Side-chain choices in a minibinder against a HicB-like antitoxin

The surface that the binder covers is built largely from β-strands rich in aromatic and aliphatic side chains, with some charged residues among them and further contributions from loops and a short helical stretch. It belongs to the target, the HicB-like antitoxin of toxin-antitoxin system domain-containing protein. Every structure and outcome described here is computed, and none rests on a binding measurement.

Target sequence: MSDVTYYVALPFLTDEDGSPVAGAAEECQTAAAALRRAEVMSHGAGHTGAVAFSRSGDPMTGEFGDAKLLRSFGNVPKDLGTL

Starting minibinder, 91 residues: SFKGYPSKEELRFVLMGIDQIISFRYVAEKLKGKLSKKEIAKRIVNIYKRNKRIFGLDPEMMYKVAIEAGKKAIKDPELLRLFLEELKKAQ

The binder lays its first helix across this surface, with help from the preceding loop and the second helix. Each variant is compared with the parent sequence, meaning the best design so far, and a substitution is carried forward only if it ranks better.

1. I22W replaces Ile22 in the binder's first helix, which rests against target Tyr6, Glu27 and Phe64. The variant ranks worse. Tryptophan reaches target Val4 and hydrogen bonds to Glu27, and new contacts appear elsewhere, but it no longer touches Phe64. The large ring probably fits poorly beside the target's aromatic residues, a reminder that added contacts need not improve a design.

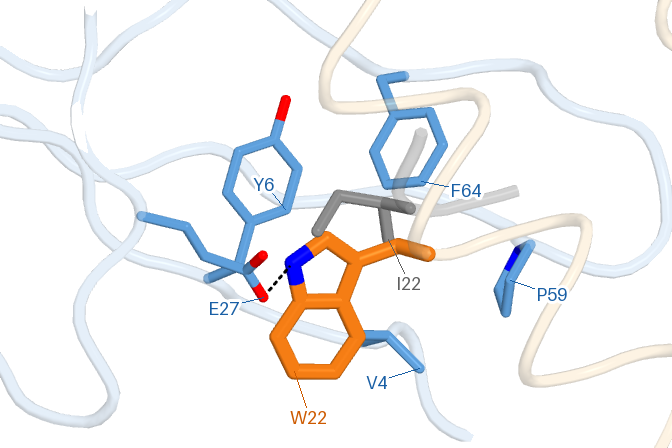
The I22W site, with the old side chain in gray, the new one in orange, and target Val4, Tyr6, Glu27 and Phe64 in blue. Only one of the repeated predictions is pictured each time, with dashes for its possible hydrogen bonds; a bond that most other predictions lack is treated as absent in the text.

2. R25Y puts an aromatic ring in place of binder Arg25, which forms a salt bridge from the first helix to target Glu27. The predicted effect is strongly negative. The binder can no longer be placed reliably on the target, so this variant alone cannot show whether the missing charge or the added ring is responsible.

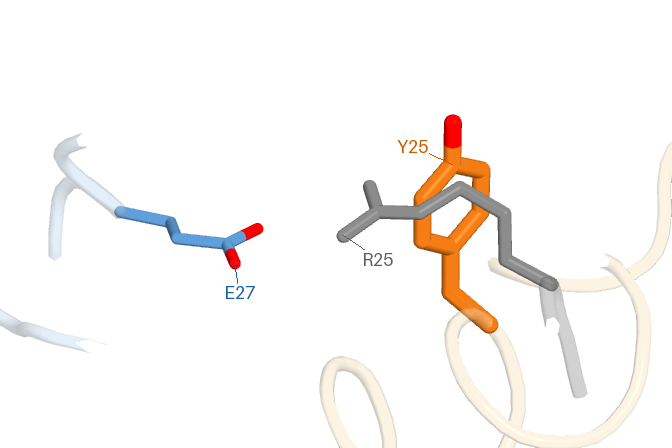
R25Y shown with target Glu27.

3. K3L changes Lys3, in the binder's opening loop, which only grazes target Asp17. The ranking is essentially unchanged, and lysine stays. Leucine finds no lasting partner on the target, which suggests that a hydrophobic side chain has little to gain here.

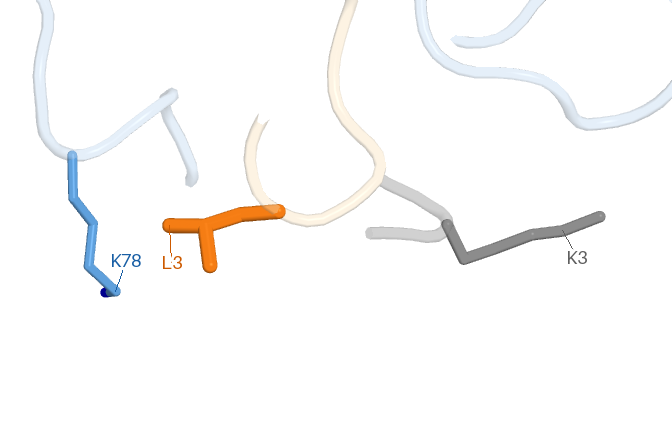
K3L and target Lys78, with the old binder superimposed on the new pose.

4. R50M alters the binder's second helix, where Arg50 hydrogen bonds to the backbone of target Gly62 and touches Glu63. This variant ranks about level with the parent sequence and is not kept. Methionine lies against both residues without the hydrogen bond, and binder Ser23 loses its bond to the backbone of target Pro59. Neither bond appears to be decisive.

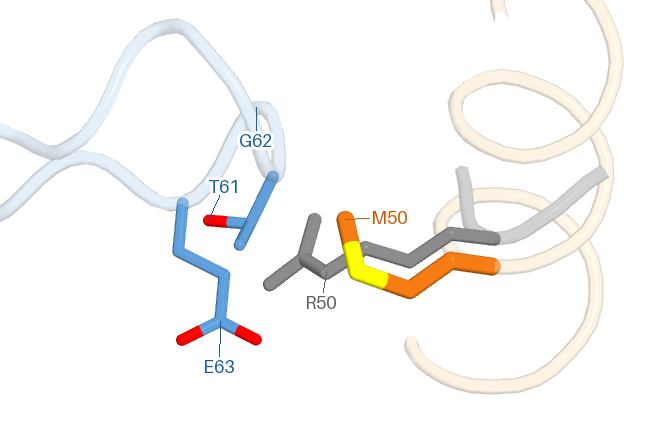
R50M beside target Thr61, Gly62 and Glu63.

5. D19Y replaces Asp19, midway along the binder's first helix, which hydrogen bonds to target Tyr6, forms a salt bridge with Arg55 and touches Phe64. The variant ranks far worse, and no dependable model of the complex emerges. A short carboxylate can accept a hydrogen bond while balancing a positive charge, and a bulky, neutral tyrosine is unlikely to fill both roles.

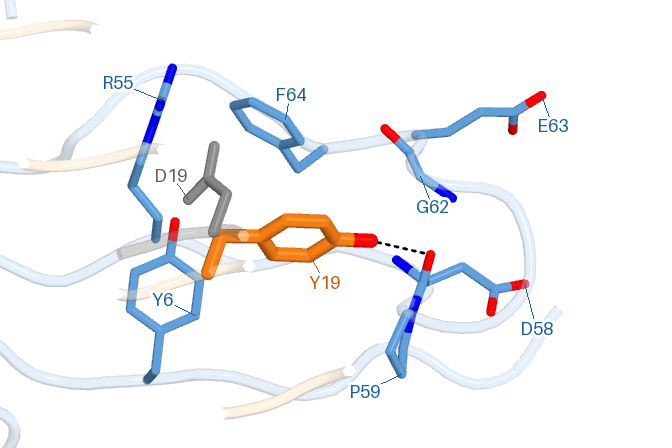
D19Y among target residues including Tyr6, Arg55 and Phe64.

6. S23R lengthens binder Ser23, a first-helix residue that sits against target Pro59 and hydrogen bonds to its backbone. A large negative effect is predicted. Arginine reaches target Tyr6 and Phe64 but comes close to the positive charge of Arg55. The binder shifts, and its Ile18 loses contact with target Tyr6 and Val8. Crowding and charge repulsion are both plausible causes.

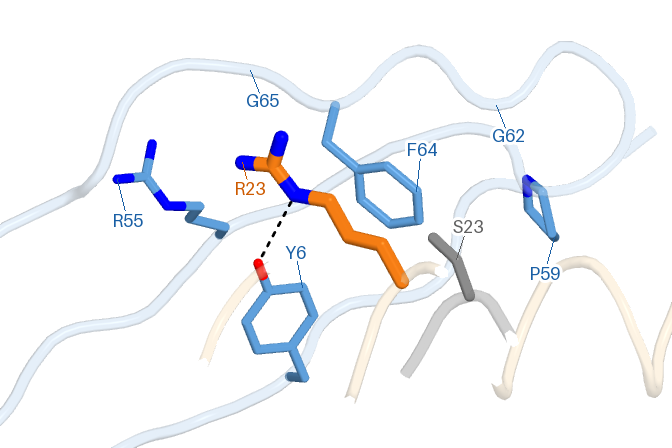
S23R with target Tyr6, Arg55, Pro59 and Phe64.

7. I47H changes Ile47 in the binder's second helix, which only brushes the target loop from Pro59 to Gly62. It ranks worse than the parent sequence. Histidine contacts target Met60 and Thr61 and hydrogen bonds to the Met60 backbone, while binder Arg50 loses its bond to target Gly62. These contacts do not readily explain the decline; a polar ring may disturb how the second helix sits.

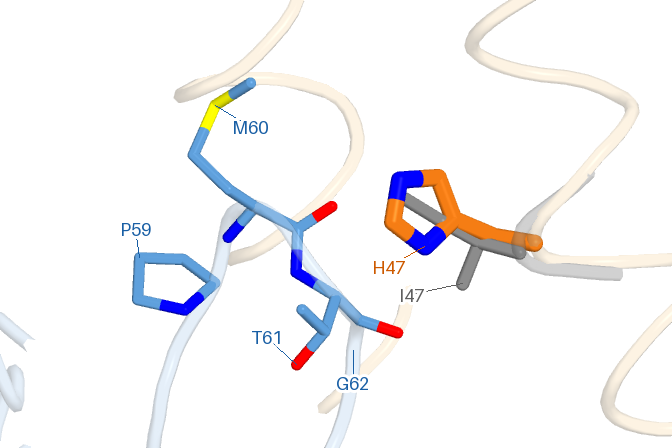
I47H next to the target loop from Pro59 to Gly62.

8. S7I replaces Ser7, at the start of the binder's first helix, which has no consistent contact with the target. The predicted effect is positive, and S7I enters the parent sequence. Isoleucine settles against target Phe12, Pro20, Val21 and Pro77. Among the changes elsewhere, binder Glu10 now touches target Ala22, while binder Pro6 gives up target Pro20. The likely benefit is fuller burial of a hydrophobic patch that serine is too small and polar to cover.

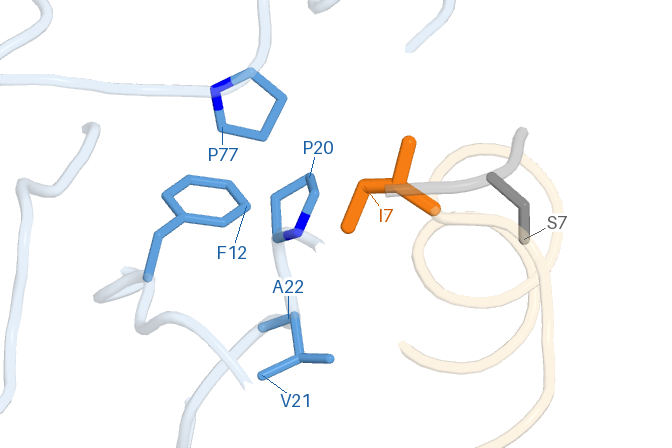
S7I with target Phe12, Pro20, Val21, Ala22 and Pro77.

9. R25V exchanges binder Arg25, still paired with target Glu27, for a small hydrophobic residue. The predicted effect is neutral, so arginine remains. Valine makes no sustained contact with the target, and the salt bridge thus seems dispensable, at least in this parent sequence. The penalty for R25Y more probably comes from the tyrosine itself than from the lost charge.

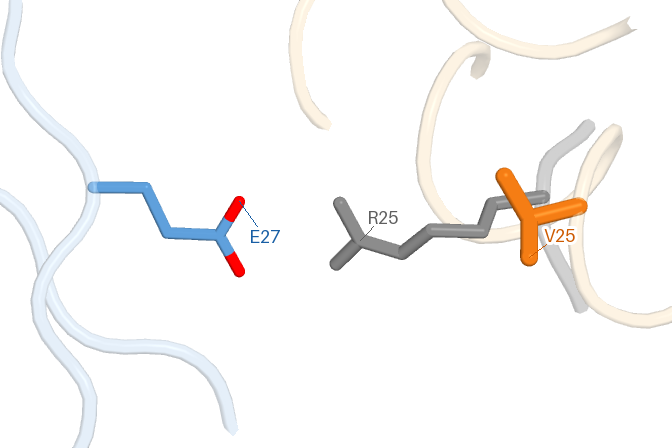
R25V shown with target Glu27.

10. L11Y enlarges Leu11 of the binder's first helix, which now lies against target Phe12 and Leu83. The variant ranks about the same and is set aside. Tyrosine keeps Leu83 and trades Phe12 for target Leu10, Phe53 and Leu80, while binder Leu15 loses its contact with Leu83. The gains and losses seem to cancel.

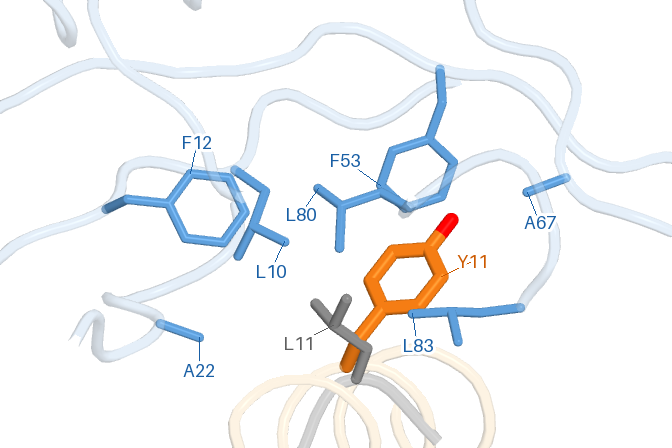
L11Y among target Leu10, Phe12, Phe53, Leu80 and Leu83.

11. L11M puts a flexible chain in place of the same leucine, beside target Phe12 and Leu83. Again the ranking hardly moves, and leucine is retained. Methionine keeps both partners and adds target Leu10 and Leu80. Together, the two variants suggest that this site accepts large, mostly nonpolar side chains of several shapes.

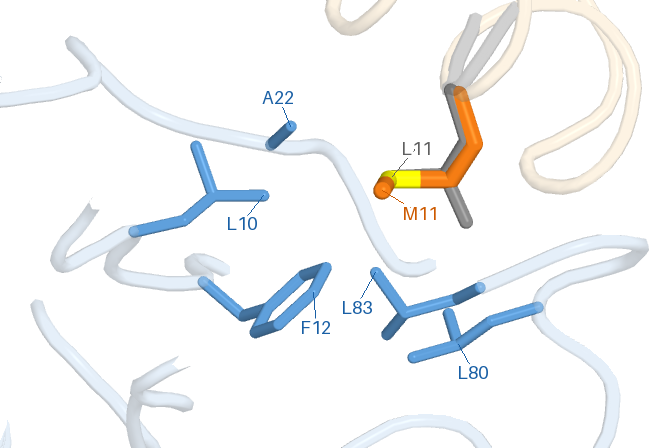
L11M among target Leu10, Phe12, Leu80 and Leu83.

12. Y26T shortens binder Tyr26, late in the first helix, which leans on target Pro59 and Met60. The result ranks far worse. The binder adopts a different pose, in which threonine touches target Val4 instead. The broad face of tyrosine suits proline and methionine, and it probably helps hold this end of the helix in position.

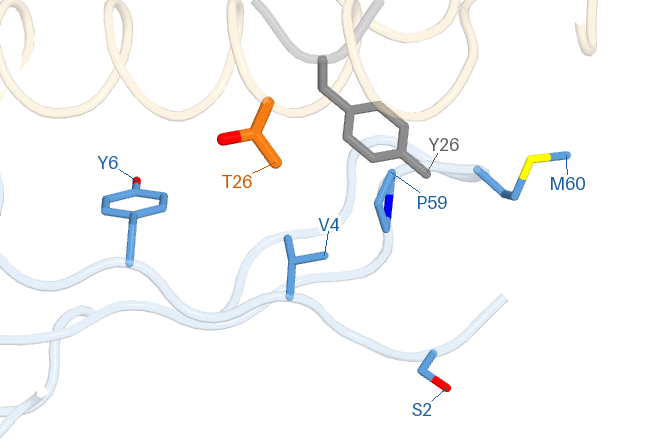
Y26T with target Val4, Tyr6, Pro59 and Met60.

13. I22V trims one carbon from binder Ile22, which contacts target Tyr6, Glu27 and Phe64. This variant ranks better and becomes the parent sequence, with S7I still in place. Valine keeps the aromatic partners and no longer touches Glu27, while binder Ile7 picks up target Ala22. Read alongside I22W, this suggests a tight space where a compact side chain lets the helix sit more comfortably.

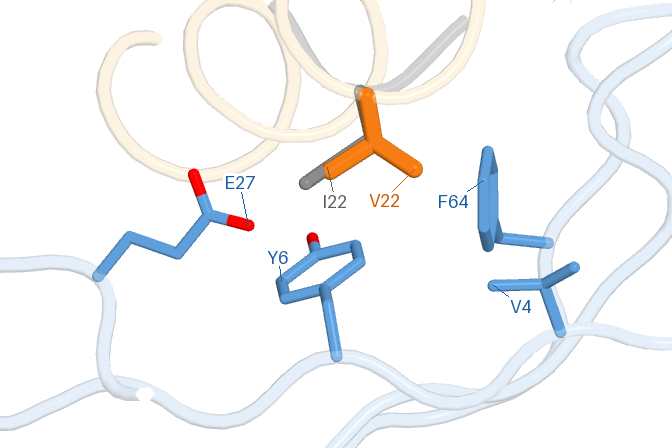
I22V with target Val4, Tyr6, Glu27 and Phe64.

14. D19I makes binder Asp19 hydrophobic, replacing the side chain that hydrogen bonds to target Tyr6, pairs with Arg55 and touches Phe64. The predicted effect is large and negative. Isoleucine contacts target Tyr6, Gly62 and Phe64 but supplies neither polar interaction. Since an aromatic and an aliphatic replacement both fare so poorly, the carboxylate is probably what matters.

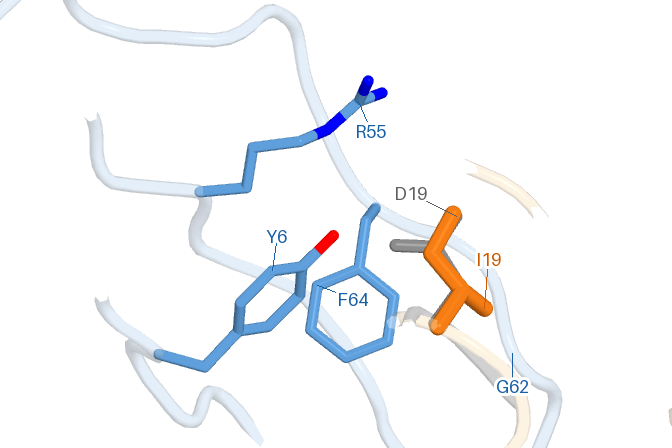
D19I with target Tyr6, Arg55, Gly62 and Phe64.

15. E10R reverses the charge of Glu10, early in the binder's first helix, which touches target Val21 and Ala22 and hydrogen bonds to the Ala22 backbone. The variant ranks worse. Arginine forms a salt bridge with target Asp15, but the backbone bond disappears, and binder Ile7 loses target Phe12, Val21 and Ala22. The new charge pair apparently does not repay those losses.

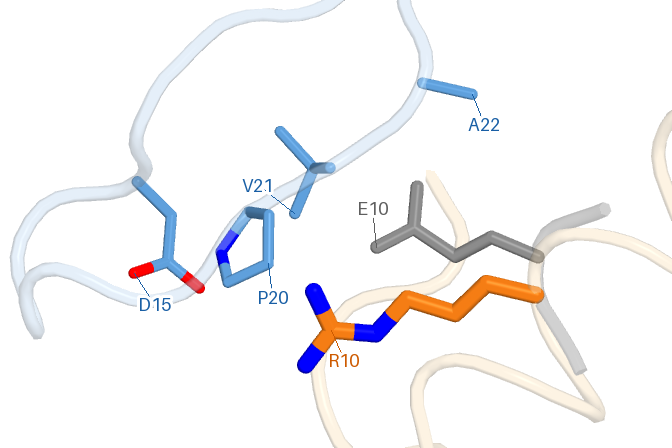
E10R with target Asp15, Pro20, Val21 and Ala22.

16. I47E brings a negative charge to binder position 47, where isoleucine skims the target loop from Pro59 to Gly62. It ranks far worse than the parent sequence. The modelled placement is too uncertain for contacts to be read. With I47H, the result suggests that this position needs a nonpolar residue, perhaps to support the binder's own fold or because a polar group is costly to bury here.

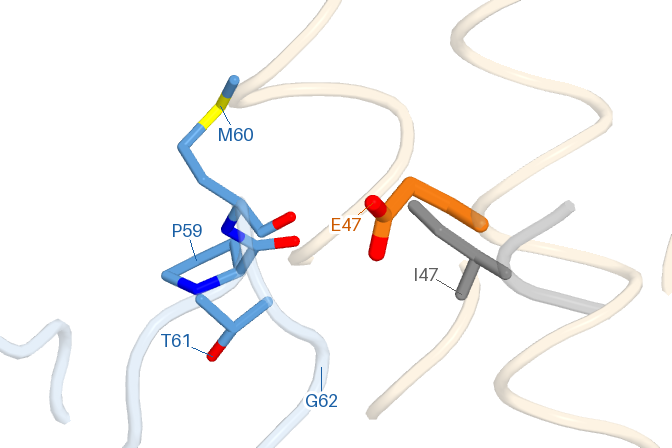
I47E next to target Pro59, Met60, Thr61 and Gly62.

17. E10Q swaps binder Glu10, which touches target Val21 and bonds to the Ala22 backbone, for its neutral amide. The predicted effect is positive, and the substitution is kept. Glutamine hydrogen bonds to the backbone at both target Pro20 and Ala22. Among other adjustments, binder Lys3 now reaches target Asp15 and Val21. An amide can both donate and accept hydrogen bonds, which probably suits this stretch of backbone better than glutamate or arginine does.

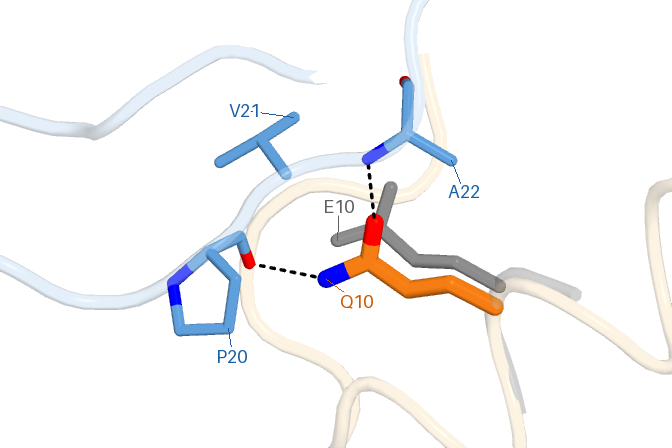
E10Q with target Pro20, Val21 and Ala22.

The best design overall carries S7I, E10Q and I22V. It ranks far better than the starting design, and its interface is predicted with confidence.

Final sequence: SFKGYPIKEQLRFVLMGIDQIVSFRYVAEKLKGKLSKKEIAKRIVNIYKRNKRIFGLDPEMMYKVAIEAGKKAIKDPELLRLFLEELKKAQ

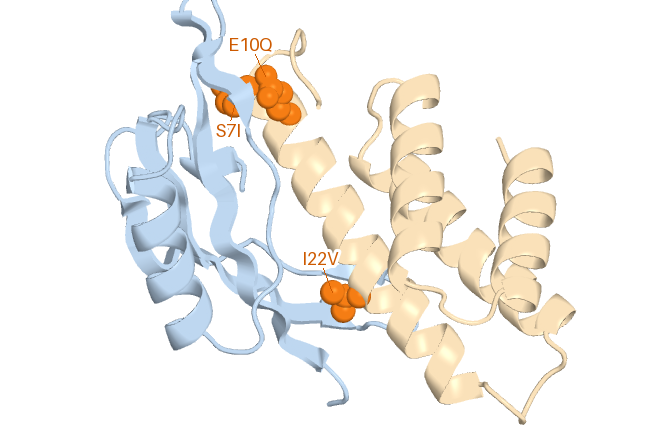
The whole final complex, with the target in pale blue, the binder in pale orange, and the side chains that differ from the start as orange spheres.

Against this target, the predictions favor a helix with a closely fitted hydrophobic face. Binder position 7 does better with isoleucine covering target Phe12, Pro20 and Pro77, position 22 with a compact valine against Tyr6 and Phe64, and position 26 with tyrosine over Pro59 and Met60. Position 11 accepts leucine, methionine or tyrosine about equally. Binder Val14, Leu15 and Ile18 complete the face in the model, although no variant tests them.

Among polar residues, the predictions favor aspartate at binder position 19, facing target Tyr6 and Arg55, and glutamine at position 10, facing the backbone of Pro20 and Ala22. The polar contacts of binder Arg25 and Arg50 appear to matter less. The changes they count against are bulky aromatics at positions 22 and 25, arginine at 10 or in place of the small Ser23, a short side chain at 26, polar or charged replacements for Ile47, and loss of the carboxylate at 19.